Researcher: The target is a pentapeptide repeat protein from the Terrabacteria group: MGKNLKTSDFRGANFRGAYLIAADLRDSDFRMAEMIGADMRDADVRGADFSNSLFLTQVQINAAKGDSKTKLPPGIKHPLHWS

The starting antibody Fv, numbered sequentially along each chain, is: VH: QVQLVQSGAEVKKPGSSVKVSCKASGGTFEPLRIGWVRQAPGQGLEWVGSVIPFNGTGNYARKFQGRVTITADKSSNIAYMELTSLRFEDTAVYYCARLSRPKEGIVGFRSKYYLDVWGQGTTVTVSS VL: QSALTQPPSASGSPGQSVTISCTGTYNDVADDFVVSWYQQHAGKVPKLMIFEVSKRPSGVPDRFSGSKSGNTASLTVSGLQAEDEADYYCSSSAKEPMSLVFGGGTKLTVL

A model of the two together, with the target as the first chain:
Amino acid sequence: MGKNLKTSDFRGANFRGAYLIAADLRDSDFRMAEMIGADMRDADVRGADFSNSLFLTQVQINAAKGDSKTKLPPGIKHPLHWS
Amino acid sequence: QVQLVQSGAEVKKPGSSVKVSCKASGGTFEPLRIGWVRQAPGQGLEWVGSVIPFNGTGNYARKFQGRVTITADKSSNIAYMELTSLRFEDTAVYYCARLSRPKEGIVGFRSKYYLDVWGQGTTVTVSS
Amino acid sequence: QSALTQPPSASGSPGQSVTISCTGTYNDVADDFVVSWYQQHAGKVPKLMIFEVSKRPSGVPDRFSGSKSGNTASLTVSGLQAEDEADYYCSSSAKEPMSLVFGGGTKLTVL
């Protein structure tokens, strides 16, 4: 929780049920990562790549802090509160 | 109980294409992941690529140089492997198999996969 | 060409134990080198014998065992029987997500 994980290569990584509350995930690569049940409240996902991430939900993304550079899989929209 | 049934043998000419199907039957609560493995006569097992039929996400071995396309139809649980610009060395048995992973993994690290259910294989012969 | 090195052959007499090695150069995760082992009789479909280094699927006899030390995994076949004569492949996850690599295979001969 609150960990600095900026610019990490998490492609294909297991985040099932992970506690990512307030984590710094900026510019990290989550392509093909399994996101089911991950708690992303207040996680900083600016510039992170979630394209093709597995089982990511809109609720998880809405709880995180991203930006226009954050890439999301099909069917997940950039929340209005992101810059 | 998952079972994988593949399409029948193919004889193809060099430069043509082949598309092998792999139909999964049997229930599971976890999304199916399919891997493709080939074996040339007298040779070892060689990884081709993978797909998740649920959303079409997959990955391909680089040695095929953009000649392979692995797709799926989530409604029917059928995975497909298409190999184009066929060469004589593409003669092989092509297997599909279910990619399984441990339920217990280390958070933040990649899942470790293995192939627990195998299709019967599809012989592809490239001959002029 | 694989990132996993196996001896090309192994042999033993009935009742003996034979160990087949699988050495990787791939350093990926905190929980070390993790392999699976496949048995393939001539002209047959490969069959999973060992997964997660040392676990046996249902129906695989306990005379098949797996272990590892560092980046070398081992398959041990004890109480060797004629039907154990087959090709054996190790496999591990590749660098790329949802991708595998195979060893070159070991032909086990029962003398």

Modeller: Every structure and binding effect here is computed, not measured.

Researcher: Round one makes the heavy-chain substitutions H:I52P/H:G108A. H:I52 in CDR-H2 rests on the target's L54, and H:G108 in CDR-H3 hydrogen-bonds to its N14, backbone to backbone. What happens?

Modeller: The pair ranks far worse, with no reliable pose. Both substitutions restrict the backbone, so either might distort its loop.

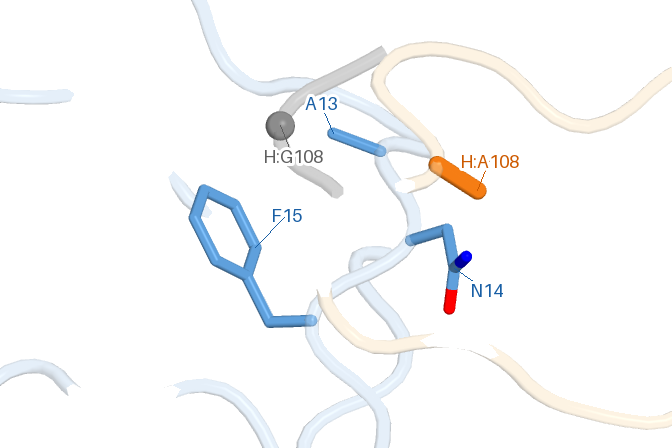
H:G108A near target A13, N14 and F15, overlaid on the earlier pose, with the old side chain gray, the new orange and the target blue. In every panel, a dashed line is a polar contact in that particular model; the text counts only contacts that most of the models share.

Researcher: And H:R33S in CDR-H1, where arginine forms a salt bridge with target E34?

Modeller: It ranks better and becomes the incumbent. Serine makes no lasting contact, H:T57 leaves M32 and L54, and H:R110 loses its salt bridge to D9. The contacts do not explain the gain.

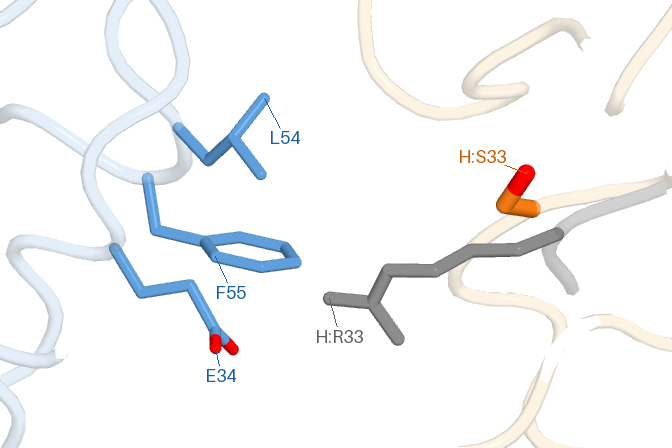
H:R33S with target E34, L54 and F55.

Researcher: Next is H:V107L/L:E96Y. The CDR-H3 valine lies against F15, and the light-chain glutamate in CDR-L3 grazes R11.

Modeller: This scores far below the incumbent and yields no trustworthy pose. Leucine may fit poorly, or losing a negative charge near R11 may matter.

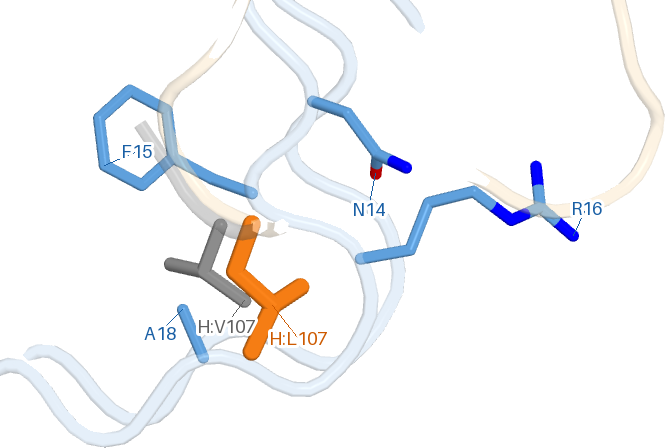
H:V107L with target N14, F15, R16 and A18.

Researcher: What about H:R101Y? This CDR-H3 arginine forms a salt bridge with E34 and leans on R16 despite their like charges.

Modeller: It is predicted to be deleterious. The pose is uncertain, but tyrosine cannot form a salt bridge, so pairing with E34 plausibly outweighs repulsion from R16.

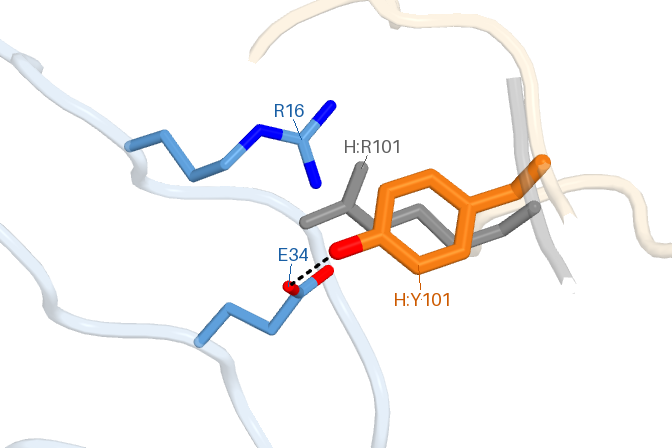
H:R101Y with target R16 and E34.

Researcher: H:I52Y/L:E96F puts aromatic rings in place of the isoleucine on L54 and the glutamate brushing R11.

Modeller: The calculation strongly disfavors it and finds no dependable pose. Neither position is tested alone, so the cause stays open.

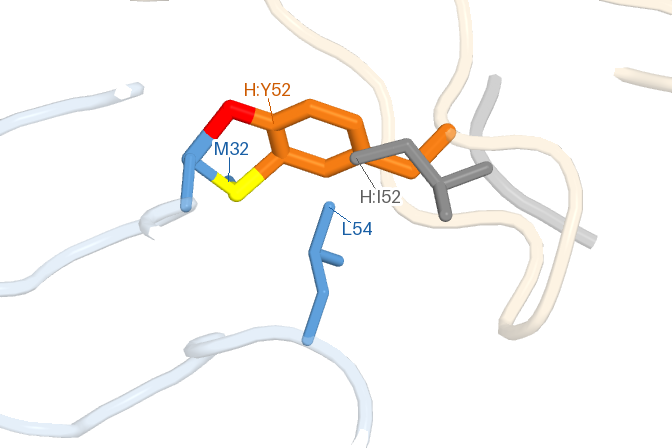
H:I52Y with target M32 and L54.

Researcher: How does H:F54Y/H:I106R fare? The CDR-H2 phenylalanine sits against F55, and the CDR-H3 isoleucine just reaches N14.

Modeller: It outperforms the incumbent in silico and replaces it. H:Y54 packs against L54 and F55 and hydrogen-bonds to the F55 backbone, while H:R106 only skims N14. H:N55 gains a bond to the N52 backbone and H:T57 returns to M32, though H:S111 loses bonds to G12 and E34. A ring that also offers a hydroxyl seems the likelier contributor, but neither substitution is isolated.

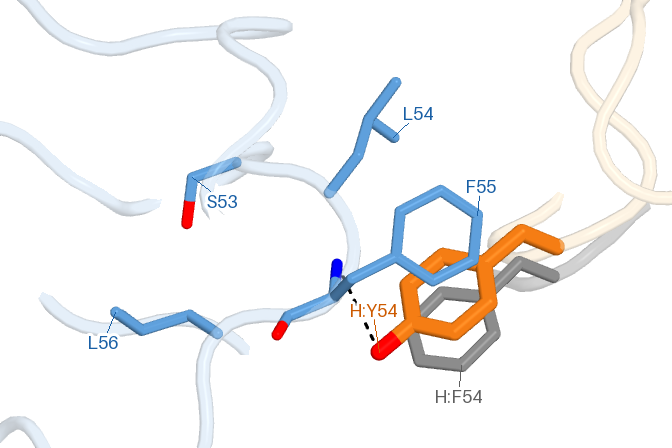
H:F54Y with target S53, L54, F55 and L56.

Researcher: H:P31 in CDR-H1 also touches F55. What does H:P31Y do?

Modeller: It ranks worse. Tyrosine still meets F55 and H:S111 regains its bond to E34, but H:R101 comes off R16. Proline's rigidity may help shape this loop.

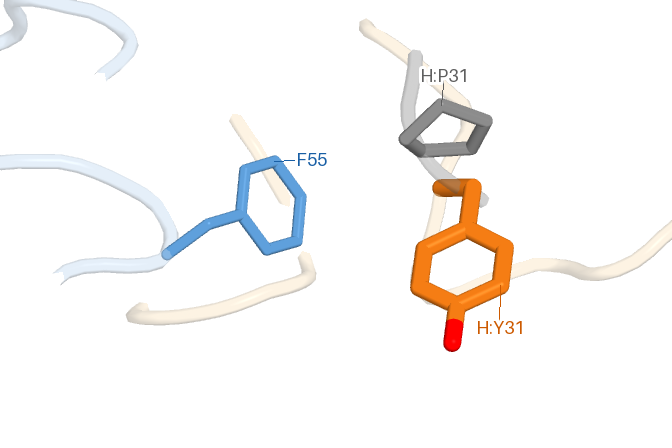
H:P31Y with target F55.

Researcher: Then H:Y54S/H:N59S, replacing the tyrosine on L54 and F55 and a CDR-H2 asparagine at the edge of M32?

Modeller: The variant underperforms in silico. H:S54 touches N52 instead, and H:S59 has no stable partner. H:N55 and H:S111 pick up bonds, but H:N55 releases the N52 backbone, H:I52 leaves L54 and H:T57 leaves M32. Serine is probably too small to cover this hydrophobic patch.

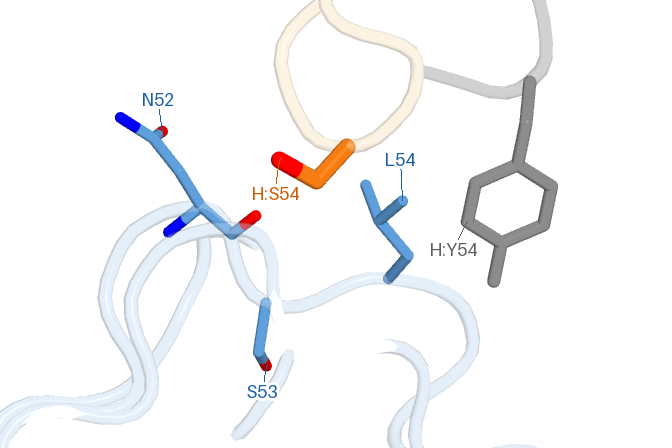
H:Y54S with target N52, S53 and L54, the old binder overlaid on the new pose.

Researcher: Now H:F109I/H:S111T in CDR-H3. The phenylalanine's backbone bonds to that of N14, and the serine lightly touches G12, N14, R16 and E34.

Modeller: The calculation favors this pair, making it the incumbent. H:I109 keeps the N14 bond, and H:T111 engages the G12 backbone through both main chain and hydroxyl. Both residues are beta-branched, which may steady an extended loop against the target's backbone.

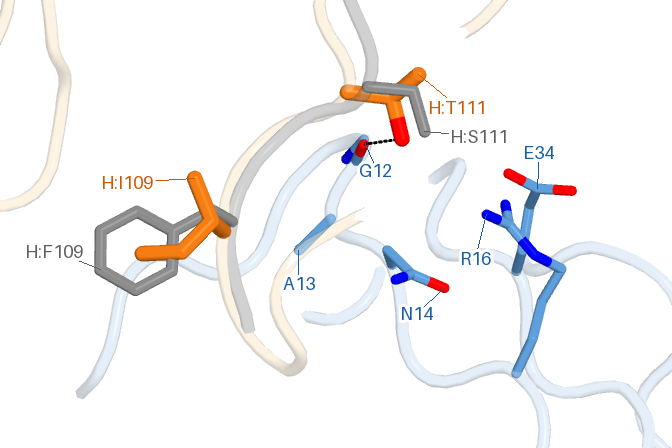
H:F109I/H:S111T with target G12, A13, N14, R16 and E34.

Researcher: What of H:G105T/H:I109Y, two CDR-H3 positions whose backbones bond to N14?

Modeller: That scores below the incumbent. Both bonds persist and H:T105 adds packing on N14, but H:T111 loses its side-chain bond to G12. Added bulk may nudge the loop out of place.

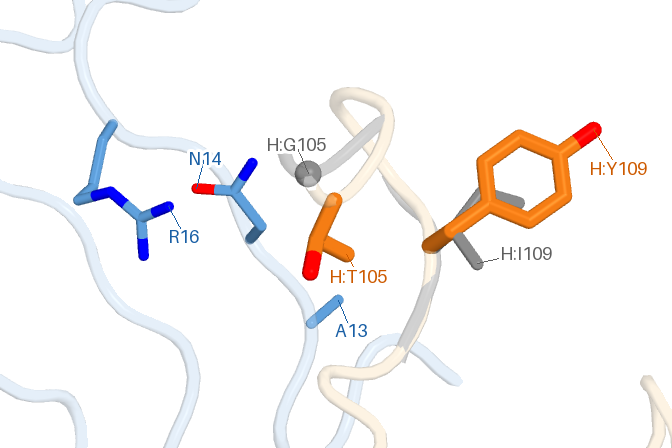
H:G105T/H:I109Y with target A13, N14 and R16.

Researcher: And H:N59F alone, where asparagine hardly reaches M32?

Modeller: It ranks far worse. The ring does settle on M32, but H:T57 loses its contact there, and H:Y54 and H:N55 lose their bonds to the F55 and N52 backbones. The new contact seemingly displaces the rest of CDR-H2.

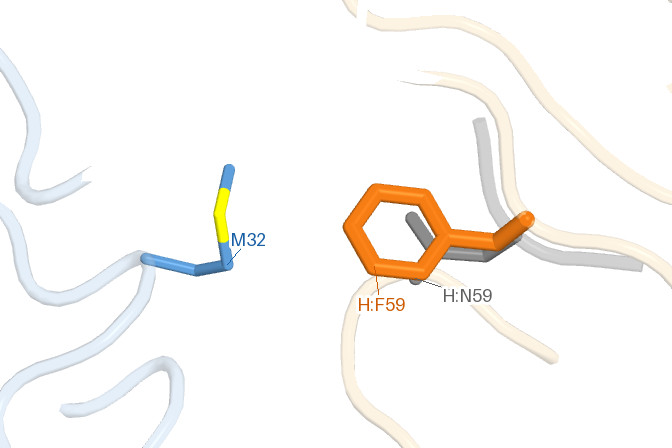
H:N59F with target M32.

Researcher: Next comes H:V107R/H:T111S. The valine nestles against F15 and A18, and the threonine holds the G12 backbone.

Modeller: The prediction is strongly deleterious. H:R107 bonds to the R16 backbone and lies on G17 and A18, leaving F15. H:S111 keeps only the main-chain bond to G12, and H:R101 slips off R16. A compact hydrophobic residue may suit 107 better, though the hydroxyl bond lost at 111 could also matter.

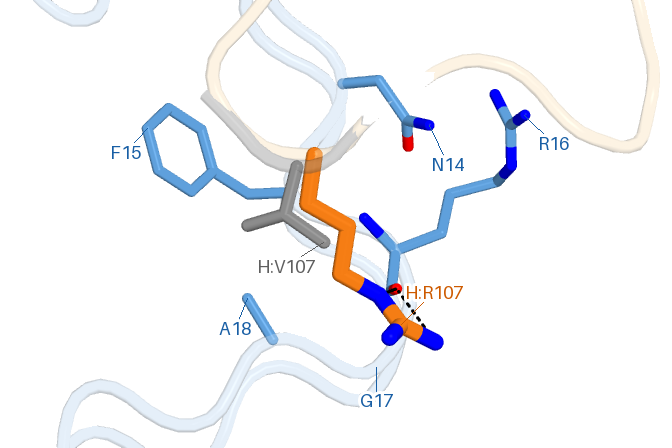
H:V107R with target N14, F15, R16, G17 and A18.

Researcher: What about H:G105H/H:R110V? The glycine's backbone bonds to N14. In the incumbent, the CDR-H3 arginine again pairs with D9, rests on G12 and bonds to the backbone of the like-charged R11.

Modeller: It falls far below the incumbent in score. Histidine bonds to and packs against N14, but valine merely brushes R11, G12 and A13. H:R101 stops packing against R16 and E34, and H:T111 loses its hydroxyl bond. Losing arginine's reach and charge is a plausible cause.

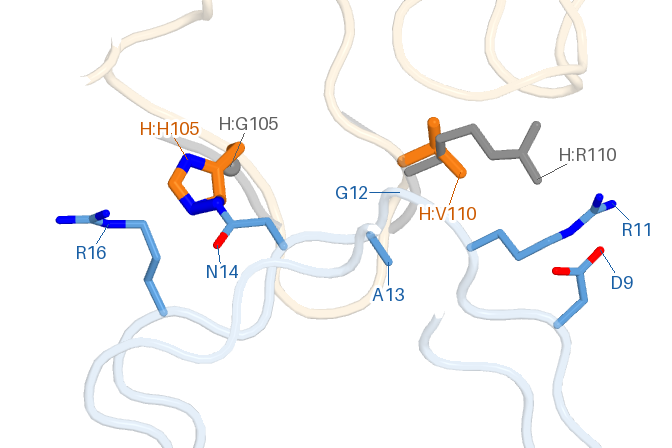
H:G105H/H:R110V with target D9, R11, G12, A13, N14 and R16.

Researcher: And H:Y54W/H:G105L, changing the tyrosine on L54 and F55 and the glycine bonded to N14?

Modeller: The pair underperforms badly in silico. Tryptophan covers L54 and F55 without the backbone bond, and leucine touches N14 without bonding. H:N55 lets go of N52, and H:R101 loses its packing. Hydrophobic bulk apparently cannot replace these hydrogen bonds.

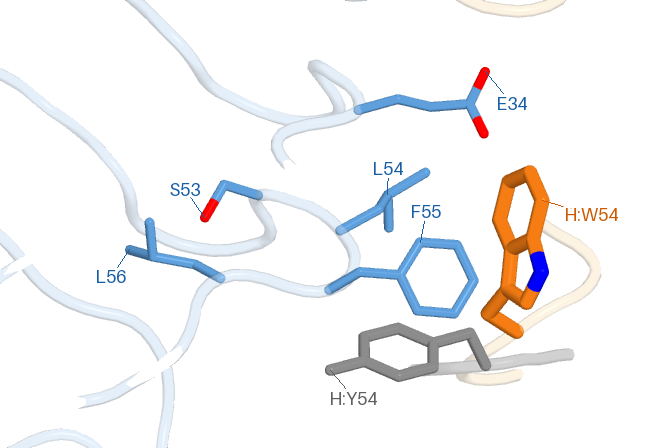
H:Y54W with target E34, S53, L54, F55 and L56.

Researcher: How about H:T57S/L:P97S? The CDR-H2 threonine rests on M32, and the CDR-L3 proline on R11, G12 and M32.

Modeller: It is heavily disfavored by the calculation. H:S57 only grazes N52, L:S97 keeps G12 and M32 but loses R11, and H:Y54 and H:N55 lose their bonds to the target backbone. Less nonpolar surface around M32 may loosen CDR-H2.

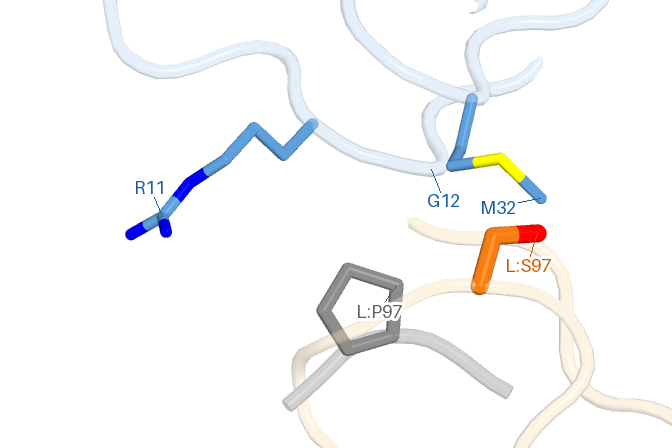
L:P97S with target R11, G12 and M32.

Researcher: What does H:R110E do, reversing the charge that pairs with D9 and sits near R11?

Modeller: It ranks far worse. The pose shifts, glutamate barely reaches A13, and H:Y54, H:N55 and H:T57 all lose contacts. As with valine, the D9 salt bridge and R11 backbone bond disappear, suggesting that they matter more than repulsion from R11.

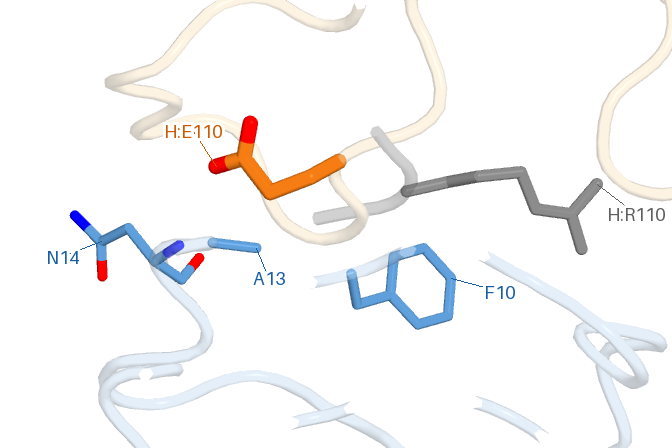
H:R110E with target F10, A13 and N14, the old binder overlaid on the new pose.

Researcher: And H:G108N, at the glycine paired with the N14 backbone?

Modeller: This scores far below the incumbent. Asparagine finds no steady partner, the binder moves, H:I52 leaves M32, and H:Y54 and H:N55 lose their bonds to the target backbone. The loop may need glycine's flexibility or small size, which would also fit the round containing alanine here.

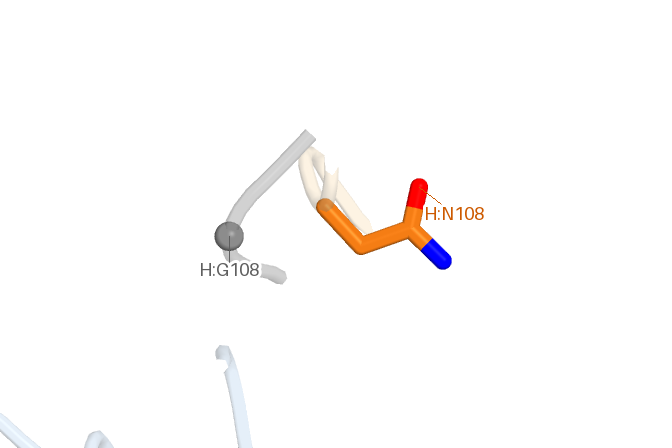
The H:G108N site, with the old binder overlaid on the new pose and no target residue near enough to draw.

Researcher: Which design comes out best overall?

Modeller: The one carrying H:R33S/H:F54Y/H:I106R/H:F109I/H:S111T, which ranks far better than the start and has a confidently predicted interface: VH: QVQLVQSGAEVKKPGSSVKVSCKASGGTFEPLSIGWVRQAPGQGLEWVGSVIPYNGTGNYARKFQGRVTITADKSSNIAYMELTSLRFEDTAVYYCARLSRPKEGRVGIRTKYYLDVWGQGTTVTVSS VL: QSALTQPPSASGSPGQSVTISCTGTYNDVADDFVVSWYQQHAGKVPKLMIFEVSKRPSGVPDRFSGSKSGNTASLTVSGLQAEDEADYYCSSSAKEPMSLVFGGGTKLTVL

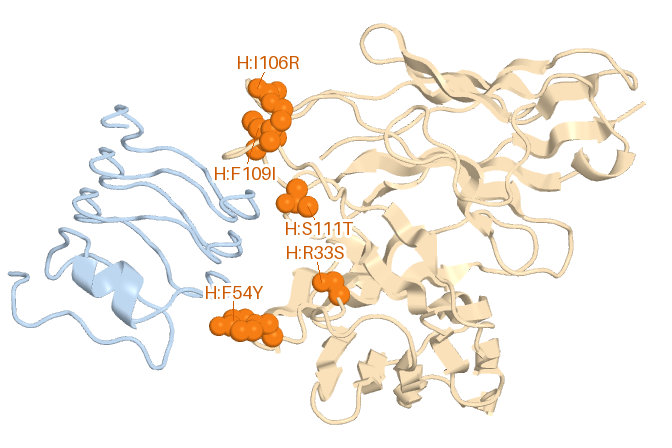
The final complex, with the target pale blue, the binder pale orange and side chains that differ from the start as orange spheres.

Researcher: So what does this target want from a binder?

Modeller: The predictions favor a CDR-H3 that hydrogen-bonds along the target loop at G12 and N14. That means glycine at H:108 and probably H:105, valine at H:107 against F15 and A18, and isoleucine and threonine at H:109 and H:111, favored as a pair. Arginines at H:101 and H:110 meet E34 and D9, whereas H:33 ranks better as serine despite giving up a salt bridge.

On the hydrophobic patch of M32, L54 and F55, they favor H:I52, H:T57, H:P31 and L:P97 for packing, with tyrosine at H:54 and asparagine at H:55 bonding to the target backbone. They argue against enlarging the CDR-H3 glycines, replacing the arginines facing D9 and E34 in that loop, or adding a ring at H:31 or H:59, since a new contact can cost several existing ones.